Shaping a nanobody against an OmpA-like protein

The target was a bacterial OmpA-like peptidoglycan-associated protein, possibly a single domain of it. The site of interest lay where helices met strands and nearby loops. All structures here were predicted, and the changes in binding were computed from those interfaces rather than measured.

Target sequence: MEAAQARTTQPLTRIEVNGHTDTSGPARYNQGLSERRAAAVAAELVRLGVPRHEIVTRGLGQTQPMVPTPDNTREPQNRRVEIVLR

Starting nanobody: QVQLVESGGGLVQAGGSLRLSCAASGRTFSLNAMGWFRQAPGKERESVAAIILAIDLTHYADSVKGRFTISRDNSKNTVYLQMNSLKPEDTAVYYCAARKFPGIGSASEVDYWGQGTQVTVSS

Here is the predicted structure of the unmutated complex.
Amino acid sequence: MEAAQARTTQPLTRIEVNGHTDTSGPARYNQGLSERRAAAVAAELVRLGVPRHEIVTRGLGQTQPMVPTPDNTREPQNRRVEIVLR
Amino acid sequence: QVQLVESGGGLVQAGGSLRLSCAASGRTFSLNAMGWFRQAPGKERESVAAIILAIDLTHYADSVKGRFTISRDNSKNTVYLQMNSLKPEDTAVYYCAARKFPGIGSASEVDYWGQGTQVTVSS
Repeated sequence: MEAAQARTTQPLTRIEVNGHTDTSGPARYNQGLSERRAAAVAAELVRLGVPRHEIVTRGLGQTQPMVPTPDNTREPQNRRVEIVLR
Repeated sequence: QVQLVESGGGLVQAGGSLRLSCAASGRTFSLNAMGWFRQAPGKERESVAAIILAIDLTHYADSVKGRFTISRDNSKNTVYLQMNSLKPEDTAVYYCAARKFPGIGSASEVDYWGQGTQVTVSS
């Protein structure tokens, strides 16, 4: 049993795939990188059986850190992709 | 940063069952997927089963579908592989695997490996 089964017994839920970076490197580059990472993860979820219309992707670049840092700072905890059921 | 510790391997007769466990410790909040690979002598390590932790989405190799079940303990970052109806061709070293991004189809994409546990299925 998996999350897909739970979704069919409730109001339509959306799986959010949110890409993030740390503040190291240019912000425009990080925006693109976060978008590409989210898209790659979403594609993998589709390959594993998640309907494409249930997935929303967002690239958030460096704008929503898990751990606040100064600009131009490497932080592994901020380099992440979040998968959230909504 | 993440340590994976497997247990539950051993010798079993064909048709029998084993349950493997993998406990993850360390900075486990960063993990998005965990799973199992296996490697028989002279062969490449191959994916067996995987689970996407946030949504409990599971995936299985065709050779084990219907016989193996991956699951997890909500409170401990522990995943299990229940192996039923075991066959001699299931004999291999089984490795726990984890990664920061979903998609545990390829060994080259794994971020953390366990030490491996031997499963031997006699006929």

Numbering runs sequentially along each chain, not by an antibody scheme. Every mutation was in the nanobody, and each step was compared with the parent, the best design so far.

The first step combined I52M and L57Y in CDR2 with G103S in CDR3. The starting design had no reliable placement on the target, so the old residues had no known partners. The variant ranked lower and was dropped. Its placement was uncertain too, leaving no contacts to explain the result.

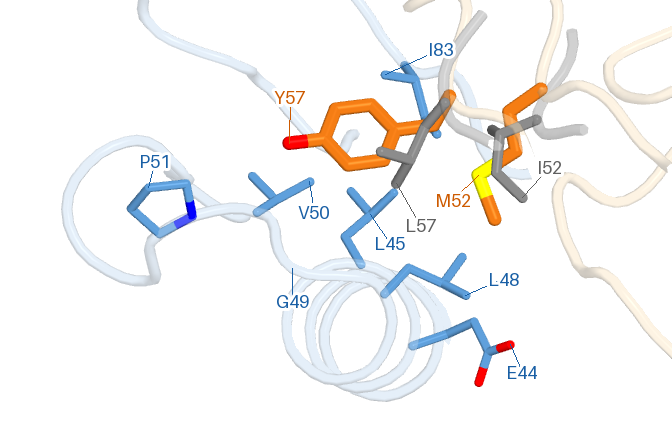
I52M and L57Y near target E44, L45, L48 and I83, with old side chains gray, new ones orange and target residues blue. The close-ups each come from a single predicted structure, whose polar contacts are dashed; the description keeps to bonds found in a majority of the models.

Step two made I55L in CDR2, again with no known contacts beforehand. It scored above the start and became the parent. L55 lay against target I15, L45, I83 and L85. Leucine branches farther from the backbone than isoleucine, which probably suited this hydrophobic patch.

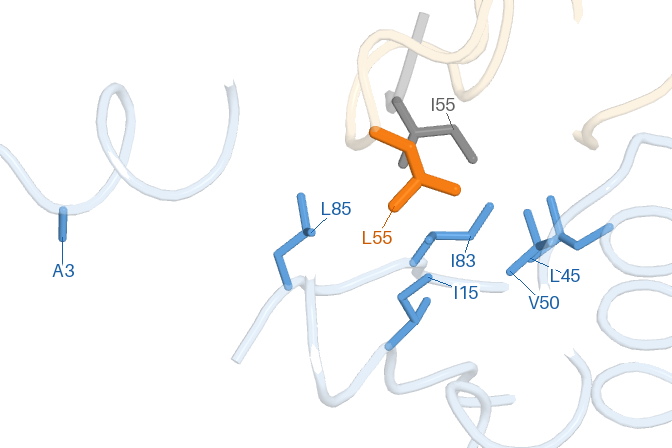
I55L with target I15, L45, I83 and L85.

Step three introduced K100R, F101G and G105R in CDR3. K100 had grazed target P76, F101 had rested on V41 and V81, and G105 had no lasting partner. This design ranked far higher, and all three mutations were kept. R100 hydrogen-bonded to the backbone of target R79, G101 made no steady contact, and R105 brushed L48. Nanobody R99 gained a salt bridge to target E44, although nanobody E109 also approached that acid and P102 left target I83. Glycine may have let the loop settle differently, but no single mutation could be credited.

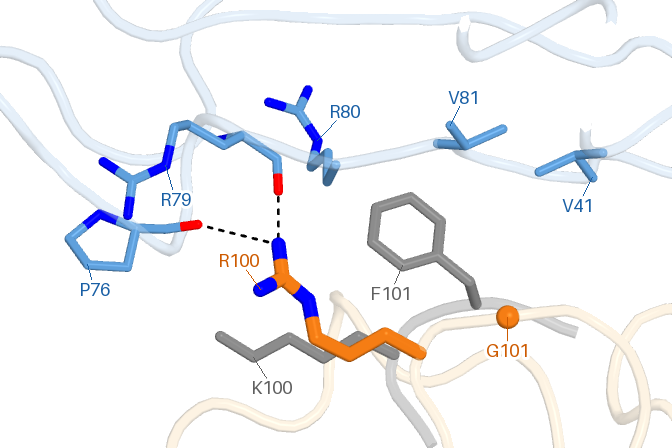
F101G and K100R with target V41, P76, R79 and V81.

Step four tried R99G, R100K and G103I. R99 held the salt bridge, R100 the backbone hydrogen bond, and G103 lightly touched target E44 and L48. The result scored far below the parent. Both arginine contacts vanished, I103 pressed on E44, and the nanobody shifted. In CDR1, R27 left target Q77, and N32 lost V81 and I83. Either the lost polar contacts or the added bulk could have been responsible.

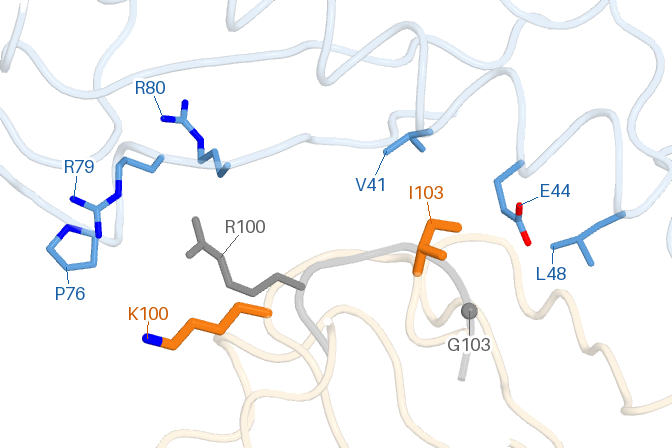
G103I and R100K with target E44, L48, P76 and R79.

Step five paired R99G with D56G in CDR2. R99 still bridged to target E44, while D56 had no stable contact. The pair ranked higher and made the new parent. Neither glycine engaged the target, and R100 lost its hydrogen bond, but nanobody P102 gained packing on target L48 and I83. The salt bridge was evidently dispensable, perhaps because a more flexible loop seated the proline better.

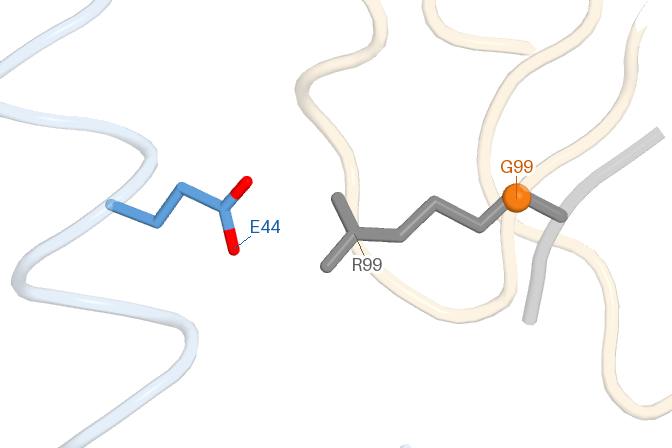
R99G with target E44.

Step six brought F29S in CDR1, with P102S and A107P in CDR3. F29 had lain on target M66 and Q77, P102 on V41, E44, L45, L48 and I83, and A107 on nothing consistently. The design scored far below the parent. The pose moved, S29 only skimmed M66, S102 kept just V41, and P107 stayed free. Lost nonpolar packing seemed the likely cost, despite a new salt bridge from nanobody R105 to target E44.

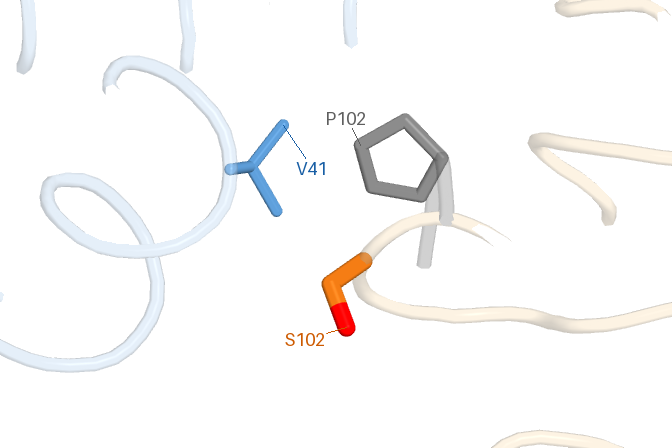
P102S with target V41, the old binder laid onto the new pose.

Step seven combined F29N, I52T and G101I. F29 sat on target M66 and Q77, I52 grazed L45 and L48, and G101 had no regular partner. This variant ranked far lower. N29 retained M66, T52 brushed only L48, and I101 found no contact. Nanobody R105 left L48 and approached target R47, so repulsion between positive charges may have contributed.

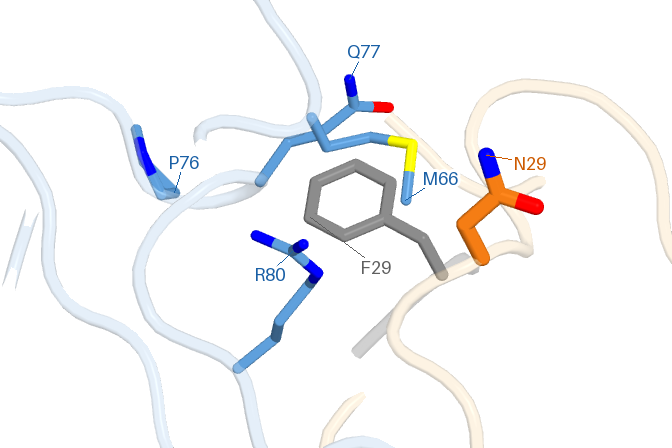
F29N with target M66, P76, Q77 and R80.

Step eight joined F29S, at the contact with target M66 and Q77, to G103I. In this parent, the G103 backbone hydrogen-bonded to target E44. The pair scored below the parent. S29 kept M66, while I103 traded the hydrogen bond for packing on E44 and L48. Nanobody P102 lost L48 and I83, suggesting that its larger neighbor had crowded it out.

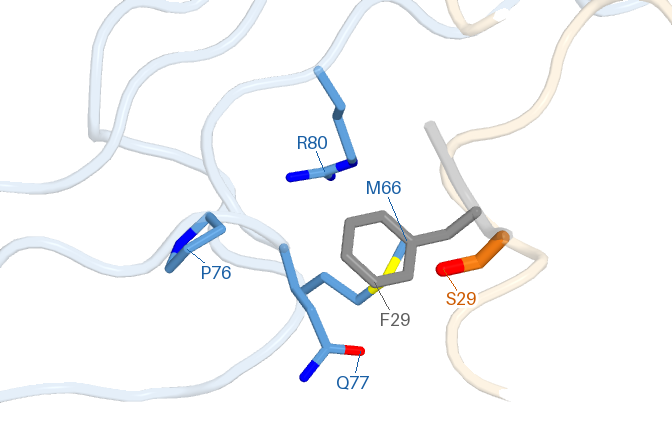
F29S with target M66, P76, Q77 and R80.

Step nine made F29S with L31I, both in CDR1. F29 touched target M66 and Q77, whereas L31 had no steady contact. The design ranked about level with the parent, which was retained. S29 still reached M66, and I31 remained unengaged. Unless the two mutations offset each other, the aromatic ring contributed little.

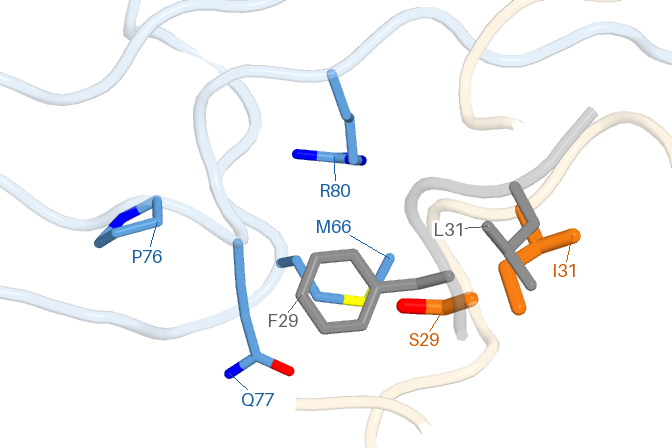
F29S and L31I with target M66, P76, Q77 and R80.

Step ten tested F29S, G103I and E109S. F29 and G103 had their usual partners, and E109 sat near the similarly charged target E44. The outcome was a score far below the parent's. Neither serine held a contact, I103 leaned on E44 and L48, and nanobody P102 lost E44, L45 and L48. Any relief of repulsion was apparently outweighed by the disturbed loop.

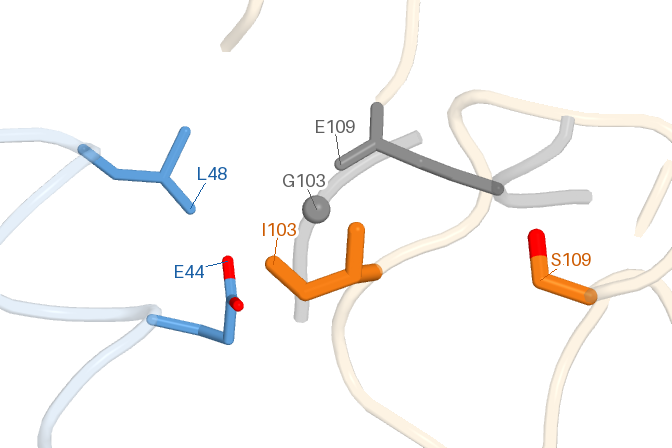
G103I and E109S with target E44 and L48.

Step eleven put E109S with I104P in CDR3. E109 neighbored target E44, and I104 made no lasting contact. This combination ranked lower. Neither new residue engaged the target. Nanobody R105 formed a salt bridge with E44, but P102 lost L48 and I83. Proline restricts the backbone, so P104 may have bent the loop away from its seat.

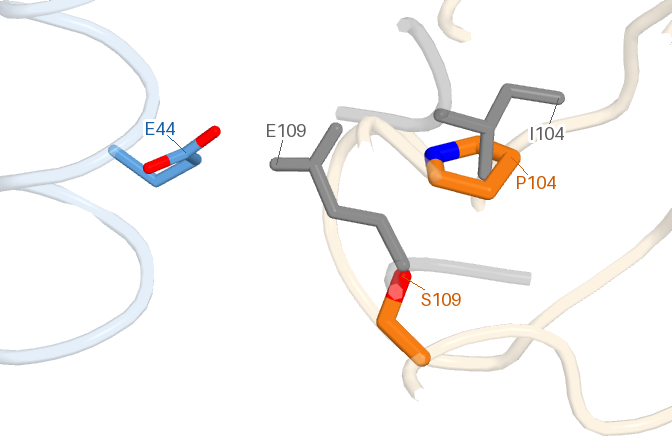
E109S and I104P with target E44.

Step twelve made F29S, P102S and, also in CDR3, S108E. F29 covered target M66 and Q77, P102 lay between helix and strand, and S108 had no stable partner. The variant ranked far lower. The nanobody repositioned, with S29 just reaching M66, S102 packing only on V41, and E108 unengaged. As in step six, losing the proline's broad contact was a plausible cause.

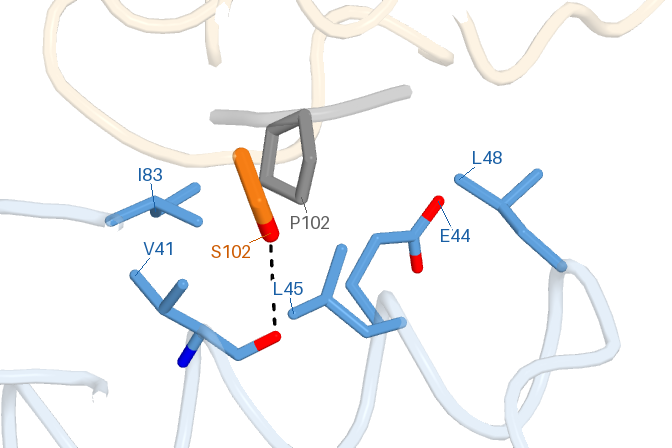
P102S with target V41, E44, L45, L48 and I83.

Step thirteen made G103I alone, replacing the glycine whose backbone bonded to target E44. It scored far below the parent. I103 packed against E44 instead, and the pose shifted. Nanobody F29 lost target Q77, and N32 lost its hydrogen bond to the V81 backbone and its packing on I83. New CDR2 contacts with target L45 and L48 did not compensate. The branched side chain probably left too little room for the loop to approach the helix.

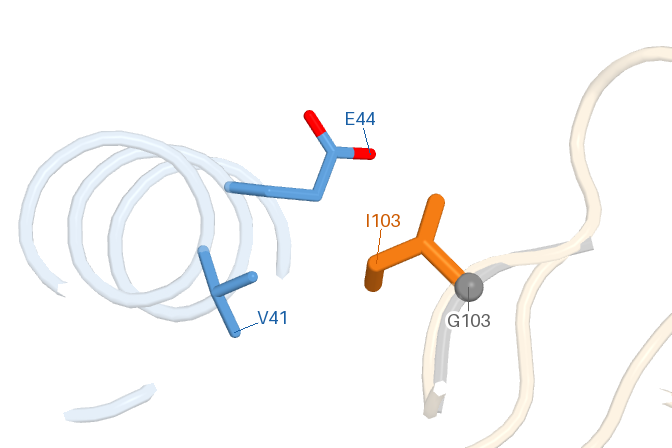
G103I with target V41 and E44, the old binder laid onto the new pose.

Step fourteen coupled G103I, at that same hydrogen bond, with I104P at its unengaged neighbor. The design ranked far lower. In the altered pose, I103 rested on target L48, P104 stayed free, and nanobody P102 lost L45, L48 and I83. New polar contacts from R100 and R105 apparently could not replace that packing.

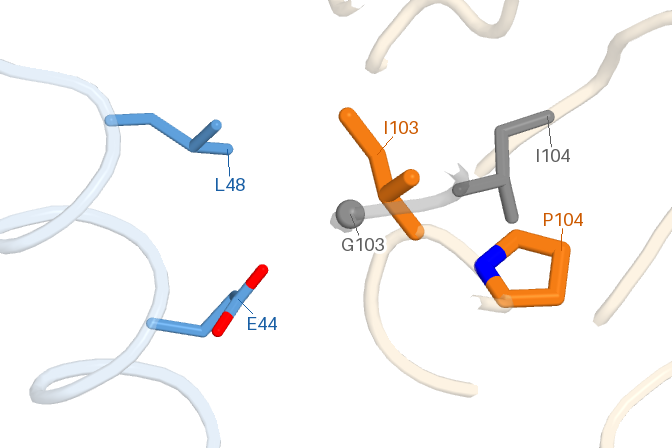
G103I and I104P with target E44 and L48.

Step fifteen combined L31I and I104P, where neither old residue held a steady contact. It scored below the parent. The new residues held none either, but nanobody P102 lost target I83. That echoed step eleven and pointed to an indirect effect of P104, though it was never tested alone.

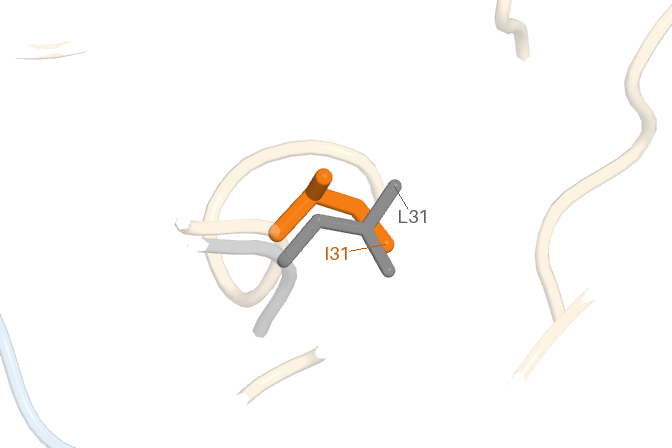
L31I, with no target residue close enough to be drawn.

Step sixteen paired L31I, at an unengaged position, with G103I, at the hydrogen bond to target E44. This ranked far lower. I31 stayed free, I103 pressed on E44, and the pose and CDR1 contacts changed as in step thirteen. G103I was probably sufficient to explain it.

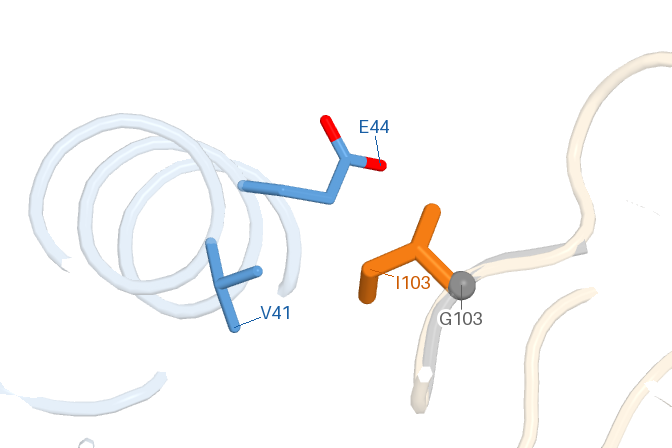
G103I with target V41 and E44, the old binder laid onto the new pose.

Step seventeen made P102S by itself. The proline had packed on target V41, E44, L45, L48 and I83. The mutant scored far below the parent. S102 merely grazed V41 and E44, and nanobody R105 approached the positive target R47. A small polar serine presumably supplied neither the ring's nonpolar surface nor its hold on the loop's shape.

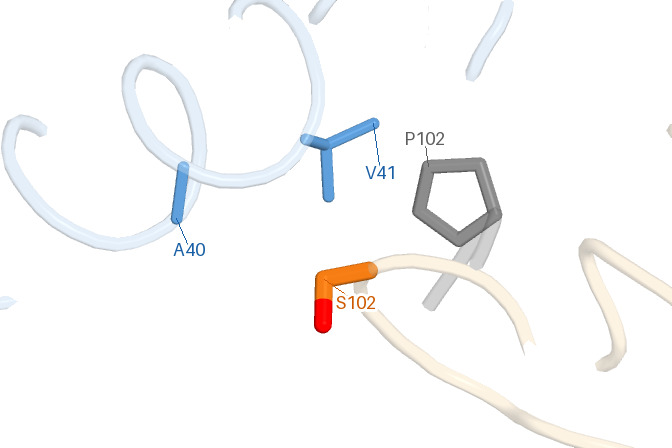
P102S with target A40 and V41, the old binder laid onto the new pose.

The best design was therefore the parent from step five, carrying I55L, D56G, R99G, K100R, F101G and G105R. It ranked far higher than the start, with moderate confidence in its predicted interface.

Final nanobody: QVQLVESGGGLVQAGGSLRLSCAASGRTFSLNAMGWFRQAPGKERESVAAIILALGLTHYADSVKGRFTISRDNSKNTVYLQMNSLKPEDTAVYYCAAGRGPGIRSASEVDYWGQGTQVTVSS

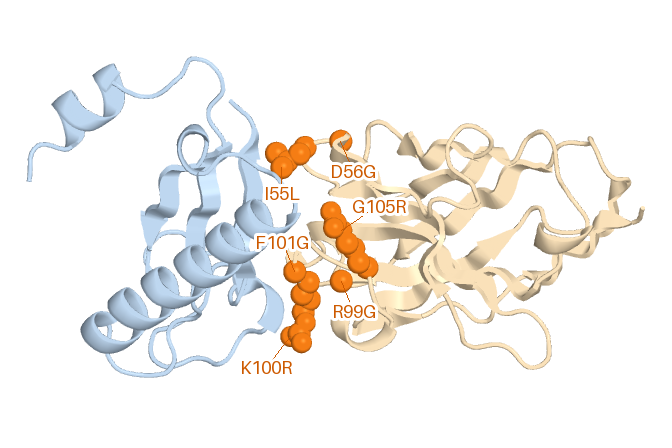
The whole final complex, with the target pale blue, the binder pale orange and side chains that differ from the start as orange spheres.

What the predictions favored for this target was close nonpolar packing across helix and strand. That meant nanobody leucine at 55 against target I15, I83 and L85, proline at 102 against V41, L45, L48 and I83, and glycine at 103, its backbone bonding to E44. Nanobody N32 added a hydrogen bond to the target V81 backbone, while A54 on I83, R105 on L48 and R27 on Q77 supplied further packing. Position 29 appeared to tolerate a smaller residue.

The predictions argued against serine at 102, bulk such as isoleucine at 103 and, less certainly, proline at 104. They gave little reason to pursue a salt bridge with target E44 at the expense of the hydrophobic contacts beside it.